Engineer: A helix tyrosine flanked by leucines marks this site on a bacterial RelE/ParE family toxin, from a type II toxin-antitoxin system.

The target sequence is: MTRKVVATPLFARRLQEFLDDYAELGAVRFVERLHTAYREMLANITRFEEIAPARRRTVAGKEITVREYVLNAGARDFLVLYWEPPDPQEPILLLNIRIGGQNRFRWKTENKHAGE

The starting 63-residue minibinder is: MLYEIDPGKPMEDENGEKMYPLFIMRDPEKNGIYRFIAKYKDGSLYKVIYDENKKEYKKIKLA

The two are predicted to dock like this:
């Protein structure tokens, strides 16, 4: 039995917004690549525990461990944030999706502001 | 509310032609409405809105 994957409204909304934008541009190959990458992500995160790098995030005053998966859609990478509950019977939760490719400048400024 | 975003599988459209739904999502604001991208064998893409209560598809060609 394959572990279930579910998405938050935020993830679903942002994914839909990306799909609408690219579909309106007629970007057929990009939509196909994004779909292939999404299927690969689902297969990878459900078959292999802890496959993506862990990050600690403060959410609602709590520190939780999330994972960041690079979703390579060819011309554009996306970064998917997800939570893999310790209980393997609980669904994996897709939290957010955004344009990937971390800015080196951003990483340096994050280090400077880590105490904030 | 949590969603399953189904990557989709091949099916037949209302005219019996094979299509490949991609990213099947329930509309978060409209009950009983599903949205997906449909790819056809010739490479054309459609935006599809499916109303499960009326059993109706609305398609808009994208490419």
């Amino acid at each position: 039995m394959t572990r279930k994957v579910v998405a938050t409204p935020l993830f679903a909304r942002r994914l839909q917004e990306f799909l609408d934008d690219y579909a309106e541009l007629g970007a057929v190959r990009f939509v196909e690549r994004l779909h292939t990458a999404y299927r690969e992500m689902l297969a990878n995160i459900t078959r292999f525990e802890e496959i993506a790098p862990a990050r600690r995030r403060t959410v609602a005053g709590k520190e939780i461990t999330v994972r960041e998966y690079v979703l390579n859609a060819g011309a554009r990478d996306f970064l998917v944030l997800y939570w893999e509950p310790p209980d393997p019977q609980e669904p994996i939760l897709l939290l957010n999706i955004r344009i990937g490719g971390q800015n080196r400048f951003r990483w340096k400024t994050e280090n400077k502001h880590a105490g904030e | 509310m949590l969603y399953e975003i189904d990557p989709g599988k091949p099916m037949e459209d209302e005219n019996g032609e094979k299509m490949y739904p991609l990213f099947i999502m329930r509309d978060p604001e409209k009950n009983g409405i599903y949205r997906f991208i449909a790819k056809y064998k010739d490479g054309s893409l459609y935006k599809v809105i499916y109303d499960e209560n009326k059993k109706e598809y609305k398609k808009i060609k994208l490419a």

How do they meet?

Analyst: That tyrosine, target Tyr38, lies against binder Ile5, Pro7 and Phe23, while the binder's first strand pairs with a target strand. All structures and outcomes here are computed predictions, not measurements.

Engineer: The start is our current lead. What does the loop swap Phe23Leu do?

Analyst: It ranks worse. Phe23 rests against target Leu15, Leu19, Leu34, His35 and Tyr38, whereas the leucine design has no reliable placement. A smaller side chain probably underfills this hydrophobic patch.

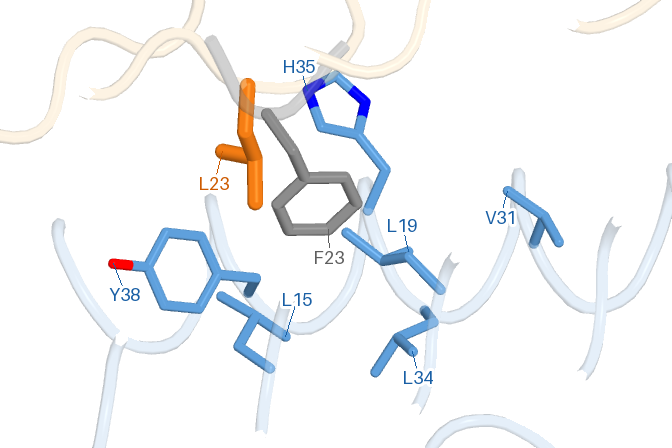
Phe23Leu, with the old side chain gray, the new one orange, and target residues including Leu15, Leu19 and Tyr38 blue. Dashes in these pictures mark polar contacts in a single prediction; the text follows the consensus of the predictions, so the two can differ.

Engineer: And Glu4Asp, in the first strand?

Analyst: The ranking hardly moves. The shorter acid loses the salt bridge to target Lys4 and only grazes Val5, suggesting that the bridge contributes little.

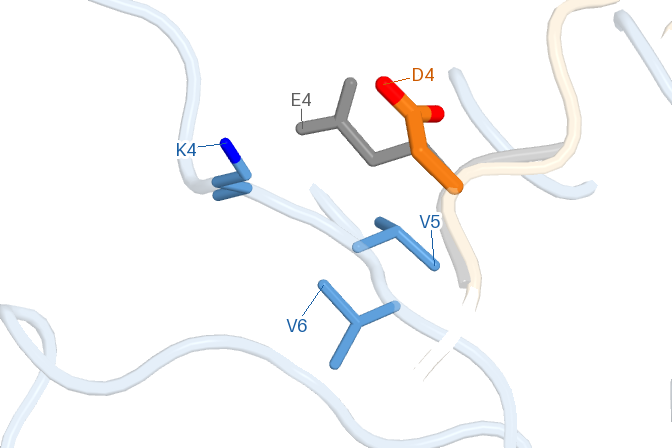
Glu4Asp beside target Lys4, Val5 and Val6.

Engineer: What about Glu4Asn+Arg35Lys?

Analyst: It ranks about level. Asn4 also gives up the bridge, and position 35, in the fifth strand, loses its faint contact with target Gln16 and Asp20. Neither interaction looks essential.

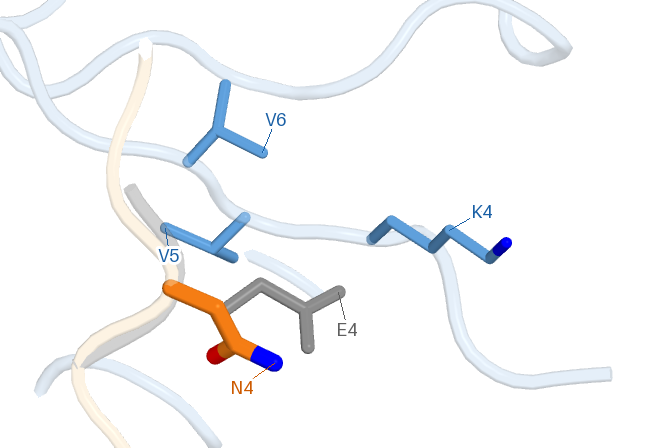
Glu4Asn beside target Lys4, Val5 and Val6.

Engineer: How does Phe23Thr fare?

Analyst: It is far less likely to bind, by the model. The ring that lay among the target's leucines is gone, and no dependable pose emerges. Small, polar threonine presumably covers that surface even less well than leucine.

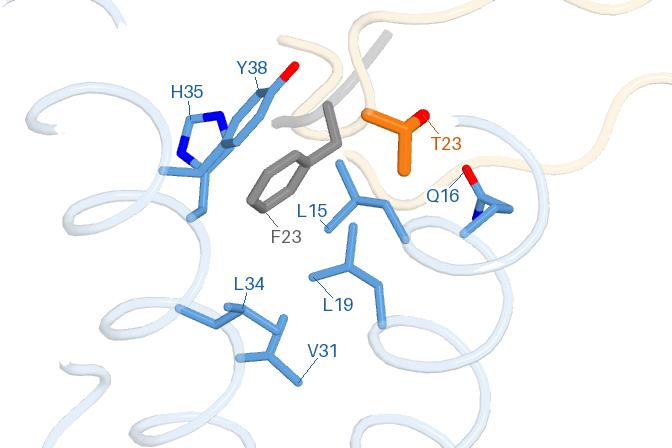
Phe23Thr among target Leu15, Leu19, Leu34, His35 and Tyr38.

Engineer: What comes of Leu2Lys+Arg35Ala?

Analyst: The pair is expected to hurt. Loop residue Leu2 originally covers target Val6, Thr8 and Leu93, but the new pose is too uncertain to read. A charge on that largely nonpolar patch may be costly, though losing the binder's Arg35 could contribute.

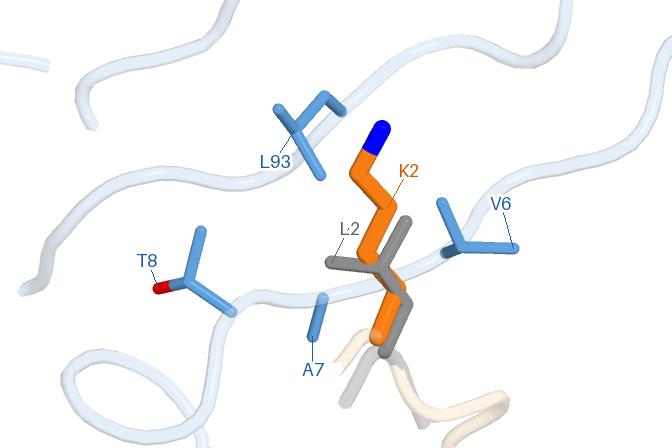
Leu2Lys near target Val6, Thr8 and Leu93.

Engineer: And with aromatics, Leu2Phe+Leu45Tyr?

Analyst: Predicted stability is much the same. Phe2 keeps leucine's partners. Tyr45, in the sixth strand, still meets target Val28 and adds a hydrogen bond to Glu32, while the backbone of binder Gly8 gains one to target Arg39. These bonds may merely replace bonds to water.

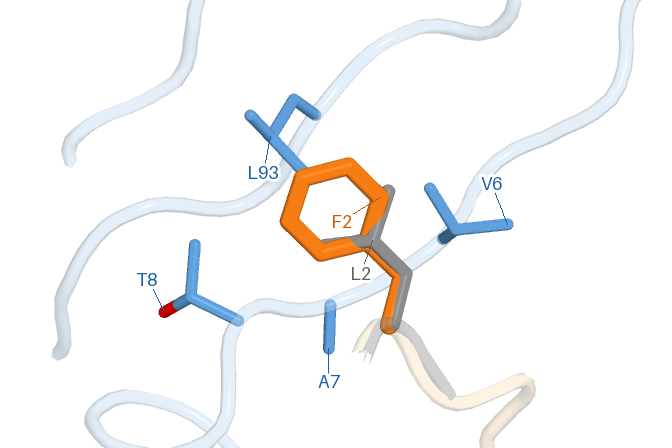
Leu2Phe near target Val6, Thr8 and Leu93.

Engineer: What does Leu22Ser+Lys39Arg change?

Analyst: Very little in rank. Serine in the third strand still touches target His35, and arginine in the fifth preserves the packing and salt bridge with target Glu32. Both positions appear to have some latitude.

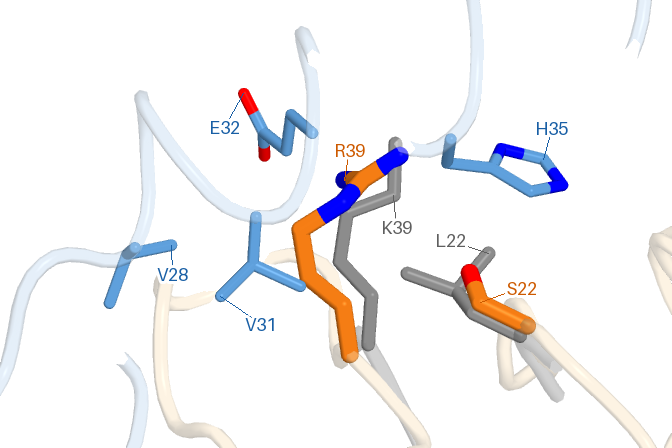
Leu22Ser+Lys39Arg with target Val28, Val31, Glu32 and His35.

Engineer: How about Pro28Leu, in a loop?

Analyst: It ranks far better and becomes the current lead. Proline has no lasting target contact, leucine just brushes target Val6, and binder Leu2 loses target Leu93. Those contacts don't explain the gain; possibly removing proline lets the loop settle differently.

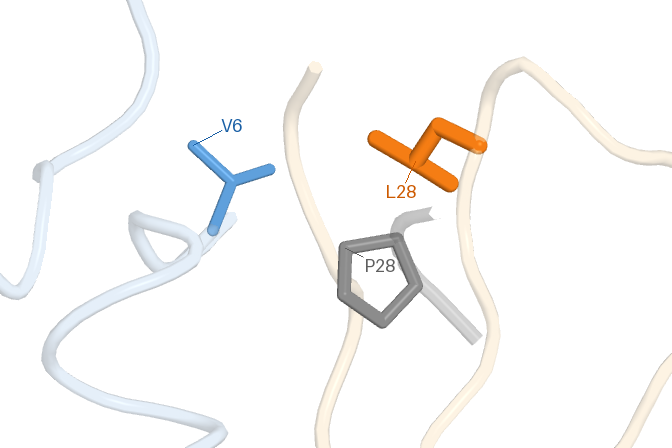
Pro28Leu near target Val6, with the old binder laid onto the new pose.

Engineer: On that background, what about Ala63Asn at the chain's end?

Analyst: It is about equally likely to bind, by the model, and isn't kept. Light contact shifts from target Ala23 and Gly26 to Ala23 and Val28. Binder Ile5 also trades target Phe11 and Ala12 for Val5 and Leu42, without evident benefit.

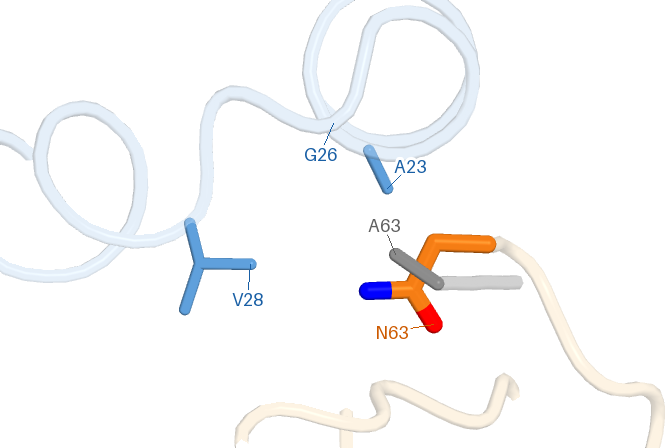
Ala63Asn beside target Ala23, Gly26 and Val28.

Engineer: And Ile37Leu+Ala63Asn?

Analyst: Together they are predicted to stabilize the complex greatly, and both join Leu28 in the current lead. In the fifth strand, Ile37 skims target Gln16, whereas Leu37 lightly reaches the nonpolar Leu19, Ala23 and Val31. Asn63 stays peripheral, and binder Leu62 gains target Glu24. Since Ala63Asn alone is neutral, leucine's shape probably matters, by itself or with the asparagine.

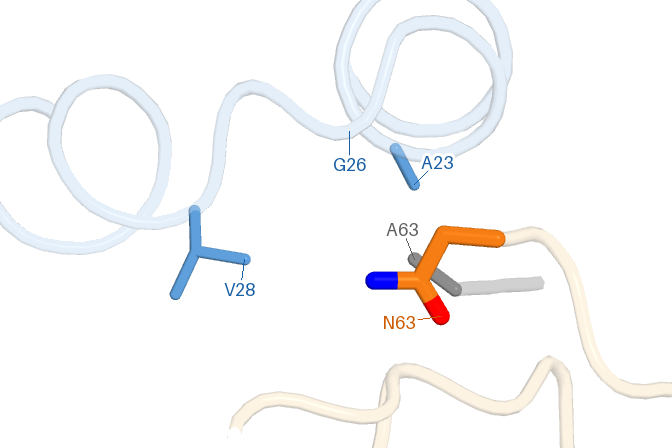
Ala63Asn with target Ala23, Gly26 and Val28.

Engineer: Where does Gly8Pro+Lys47Arg land?

Analyst: It ranks worse than the current lead. In its loop, Pro8 leans on target His35 and Arg39 but loses glycine's backbone hydrogen bond to Arg39. Arg47, in the sixth strand, retains the salt bridge to target Asp20 while its packing moves to Gln16. This design alone can't separate the swaps.

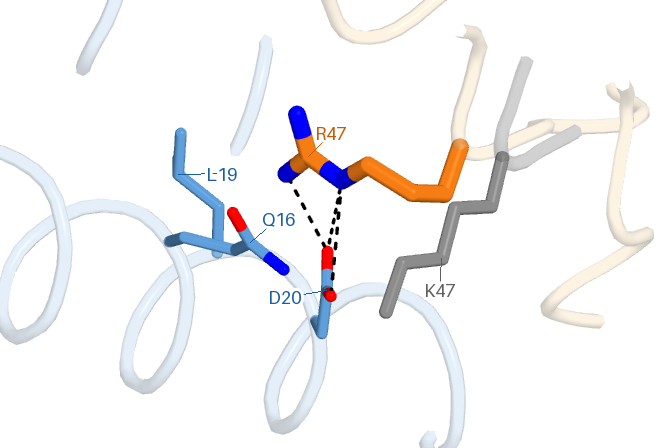
Lys47Arg near target Gln16, Leu19 and Asp20.

Engineer: What about Tyr20Glu, in the third strand?

Analyst: That is expected to hurt. Neither residue steadily touches the target, yet binder Tyr3 loses target Pro9, and binder Ile5 shifts off target Phe11 and Ala12. The tyrosine may support the fold that positions them.

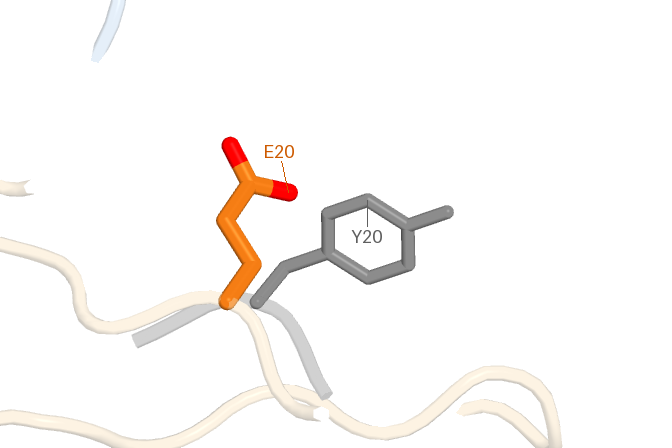
Tyr20Glu, with no target residue close enough to draw.

Engineer: And Tyr3Arg+Leu37Arg?

Analyst: The model makes binding much less likely. Arg3 keeps the first strand's backbone bond to target Ala7 but loses the ring's packing on Pro9 and Ala12. Arg37 lies against target Leu19, hydrogen bonds to Gln16 and forms a salt bridge with Asp20, while binder Pro7 and Met25 lose contacts. The new polar links apparently can't repay the losses.

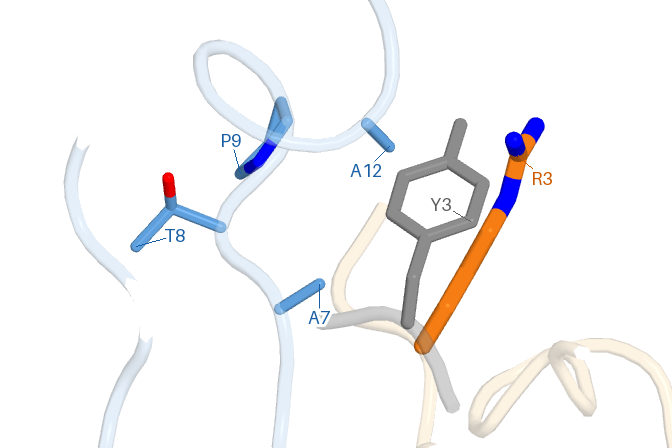
Tyr3Arg beside target Ala7, Thr8, Pro9 and Ala12.

Engineer: How does Phe23Ile+Leu62Thr compare?

Analyst: It is predicted to destabilize the complex. Ile23 holds target Leu19, His35 and Tyr38 but no longer reaches Leu15 or Leu34. In the terminal loop, Thr62 keeps target Ala23 and loses Glu24. Both side chains shrink, so either could be responsible.

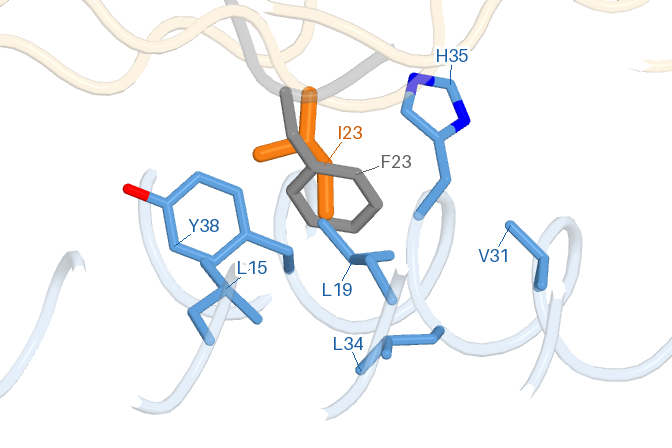
Phe23Ile among target Leu15, Leu19, Leu34, His35 and Tyr38.

Engineer: What does Gly8Pro do alone?

Analyst: It ranks worse. The backbone bond to target Arg39 gives way to contact with His35, and binder Ile5 slips off target Ala7 and Phe11. This loop may need glycine's flexibility, and proline could account for the earlier result with Lys47Arg.

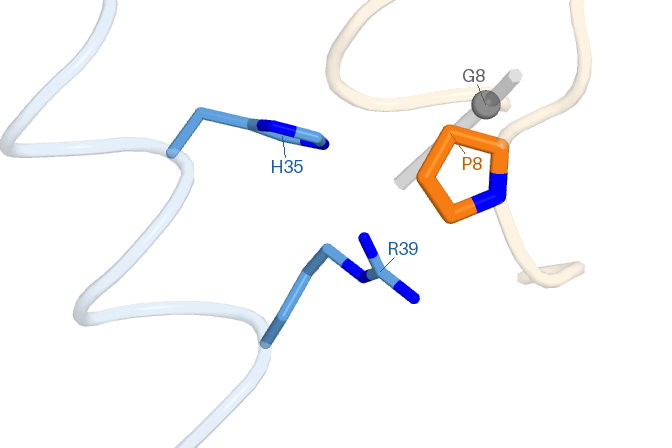
Gly8Pro beside target His35 and Arg39.

Engineer: And Leu22Phe+Phe23Ile?

Analyst: That is expected to hurt badly. Phe22 extends beyond target His35 to Val31 and Glu32, but Ile23 misses target Leu34, and binder Ile5, Lys39 and Leu45 each lose some packing. A ring next door seems no substitute for one at position 23.

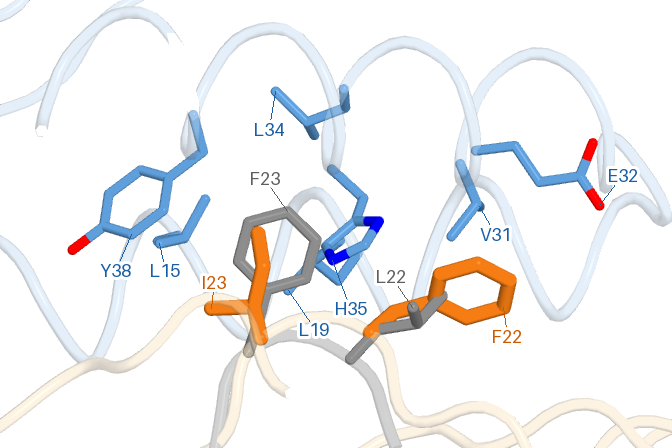
Leu22Phe+Phe23Ile with target Leu15, Val31, Glu32, Leu34, His35 and Tyr38.

Engineer: What happens with the reversions Leu28Pro+Asn63Ala?

Analyst: The design ranks far worse. Pro28 loses the light touch on target Val6, Ala63 no longer grazes target Ala23, and binder Leu62 leaves target Glu24. Given the earlier single swaps, proline is the likelier cause, although such small contact changes don't explain the size of the drop.

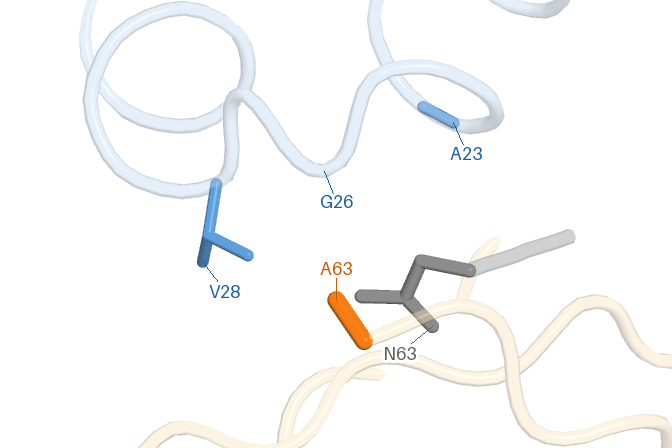
Asn63Ala near target Ala23, Gly26 and Val28.

Engineer: What about another loop proline, Pro10Ile?

Analyst: Binding becomes less likely, by the model. Neither residue has a persistent target partner, so contacts offer no explanation. This proline may help hold the loop's shape.

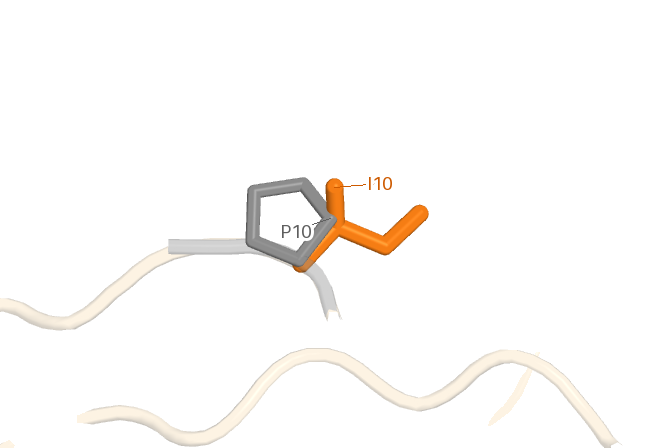
Pro10Ile, with no target residue near enough to show.

Engineer: And Ile5Arg+Leu62Phe?

Analyst: They are predicted to destabilize the complex severely. In the current lead, Ile5 nestles against target Ala7, Phe11, Ala12, Leu15 and Tyr38, and Leu62 meets target Ala23 and Glu24. The variant can't be placed with confidence. Burying a charge at position 5 is a plausible cause, but Phe62 may share the blame.

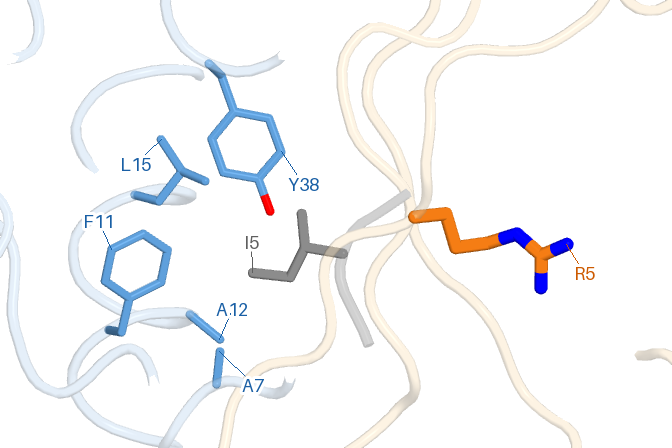
Ile5Arg among target Ala7, Phe11, Ala12, Leu15 and Tyr38, with the variant laid onto the earlier design's pose.

Engineer: Which design is best overall?

Analyst: The one carrying Pro28Leu+Ile37Leu+Ala63Asn, which ranks far better than the start and has a confidently predicted interface.

Its sequence is: MLYEIDPGKPMEDENGEKMYPLFIMRDLEKNGIYRFLAKYKDGSLYKVIYDENKKEYKKIKLN

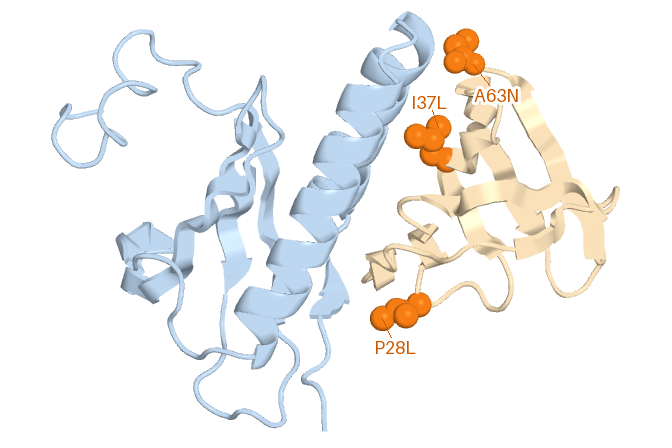
The whole final complex, with the target pale blue, the binder pale orange and side chains that differ from the start as orange spheres.

Engineer: So what does this target want from a binder?

Analyst: The predictions favor a hydrophobic center, with binder Phe23 and Ile5 against target Leu15 and Tyr38. The case for phenylalanine is firmest, because single swaps isolate it. Alongside, binder Tyr3 pairs its backbone with target Ala7, Gly8 bonds to target Arg39, and a large nonpolar residue at position 2 covers target Val6. Lysine or arginine at binder positions 39 and 47 can bridge to target Glu32 and Asp20.

They also favor leucine at binder positions 28 and 37, the latter seen with Asn63, despite only light contact. Positions 4 and 63 look tolerant. They disfavor shrinking Phe23, putting proline at 8 or 28, and the swaps Tyr20Glu and Pro10Ile away from the interface. Positive charges at 2, 3, 5 and 37 also look risky, though that evidence comes only from paired swaps.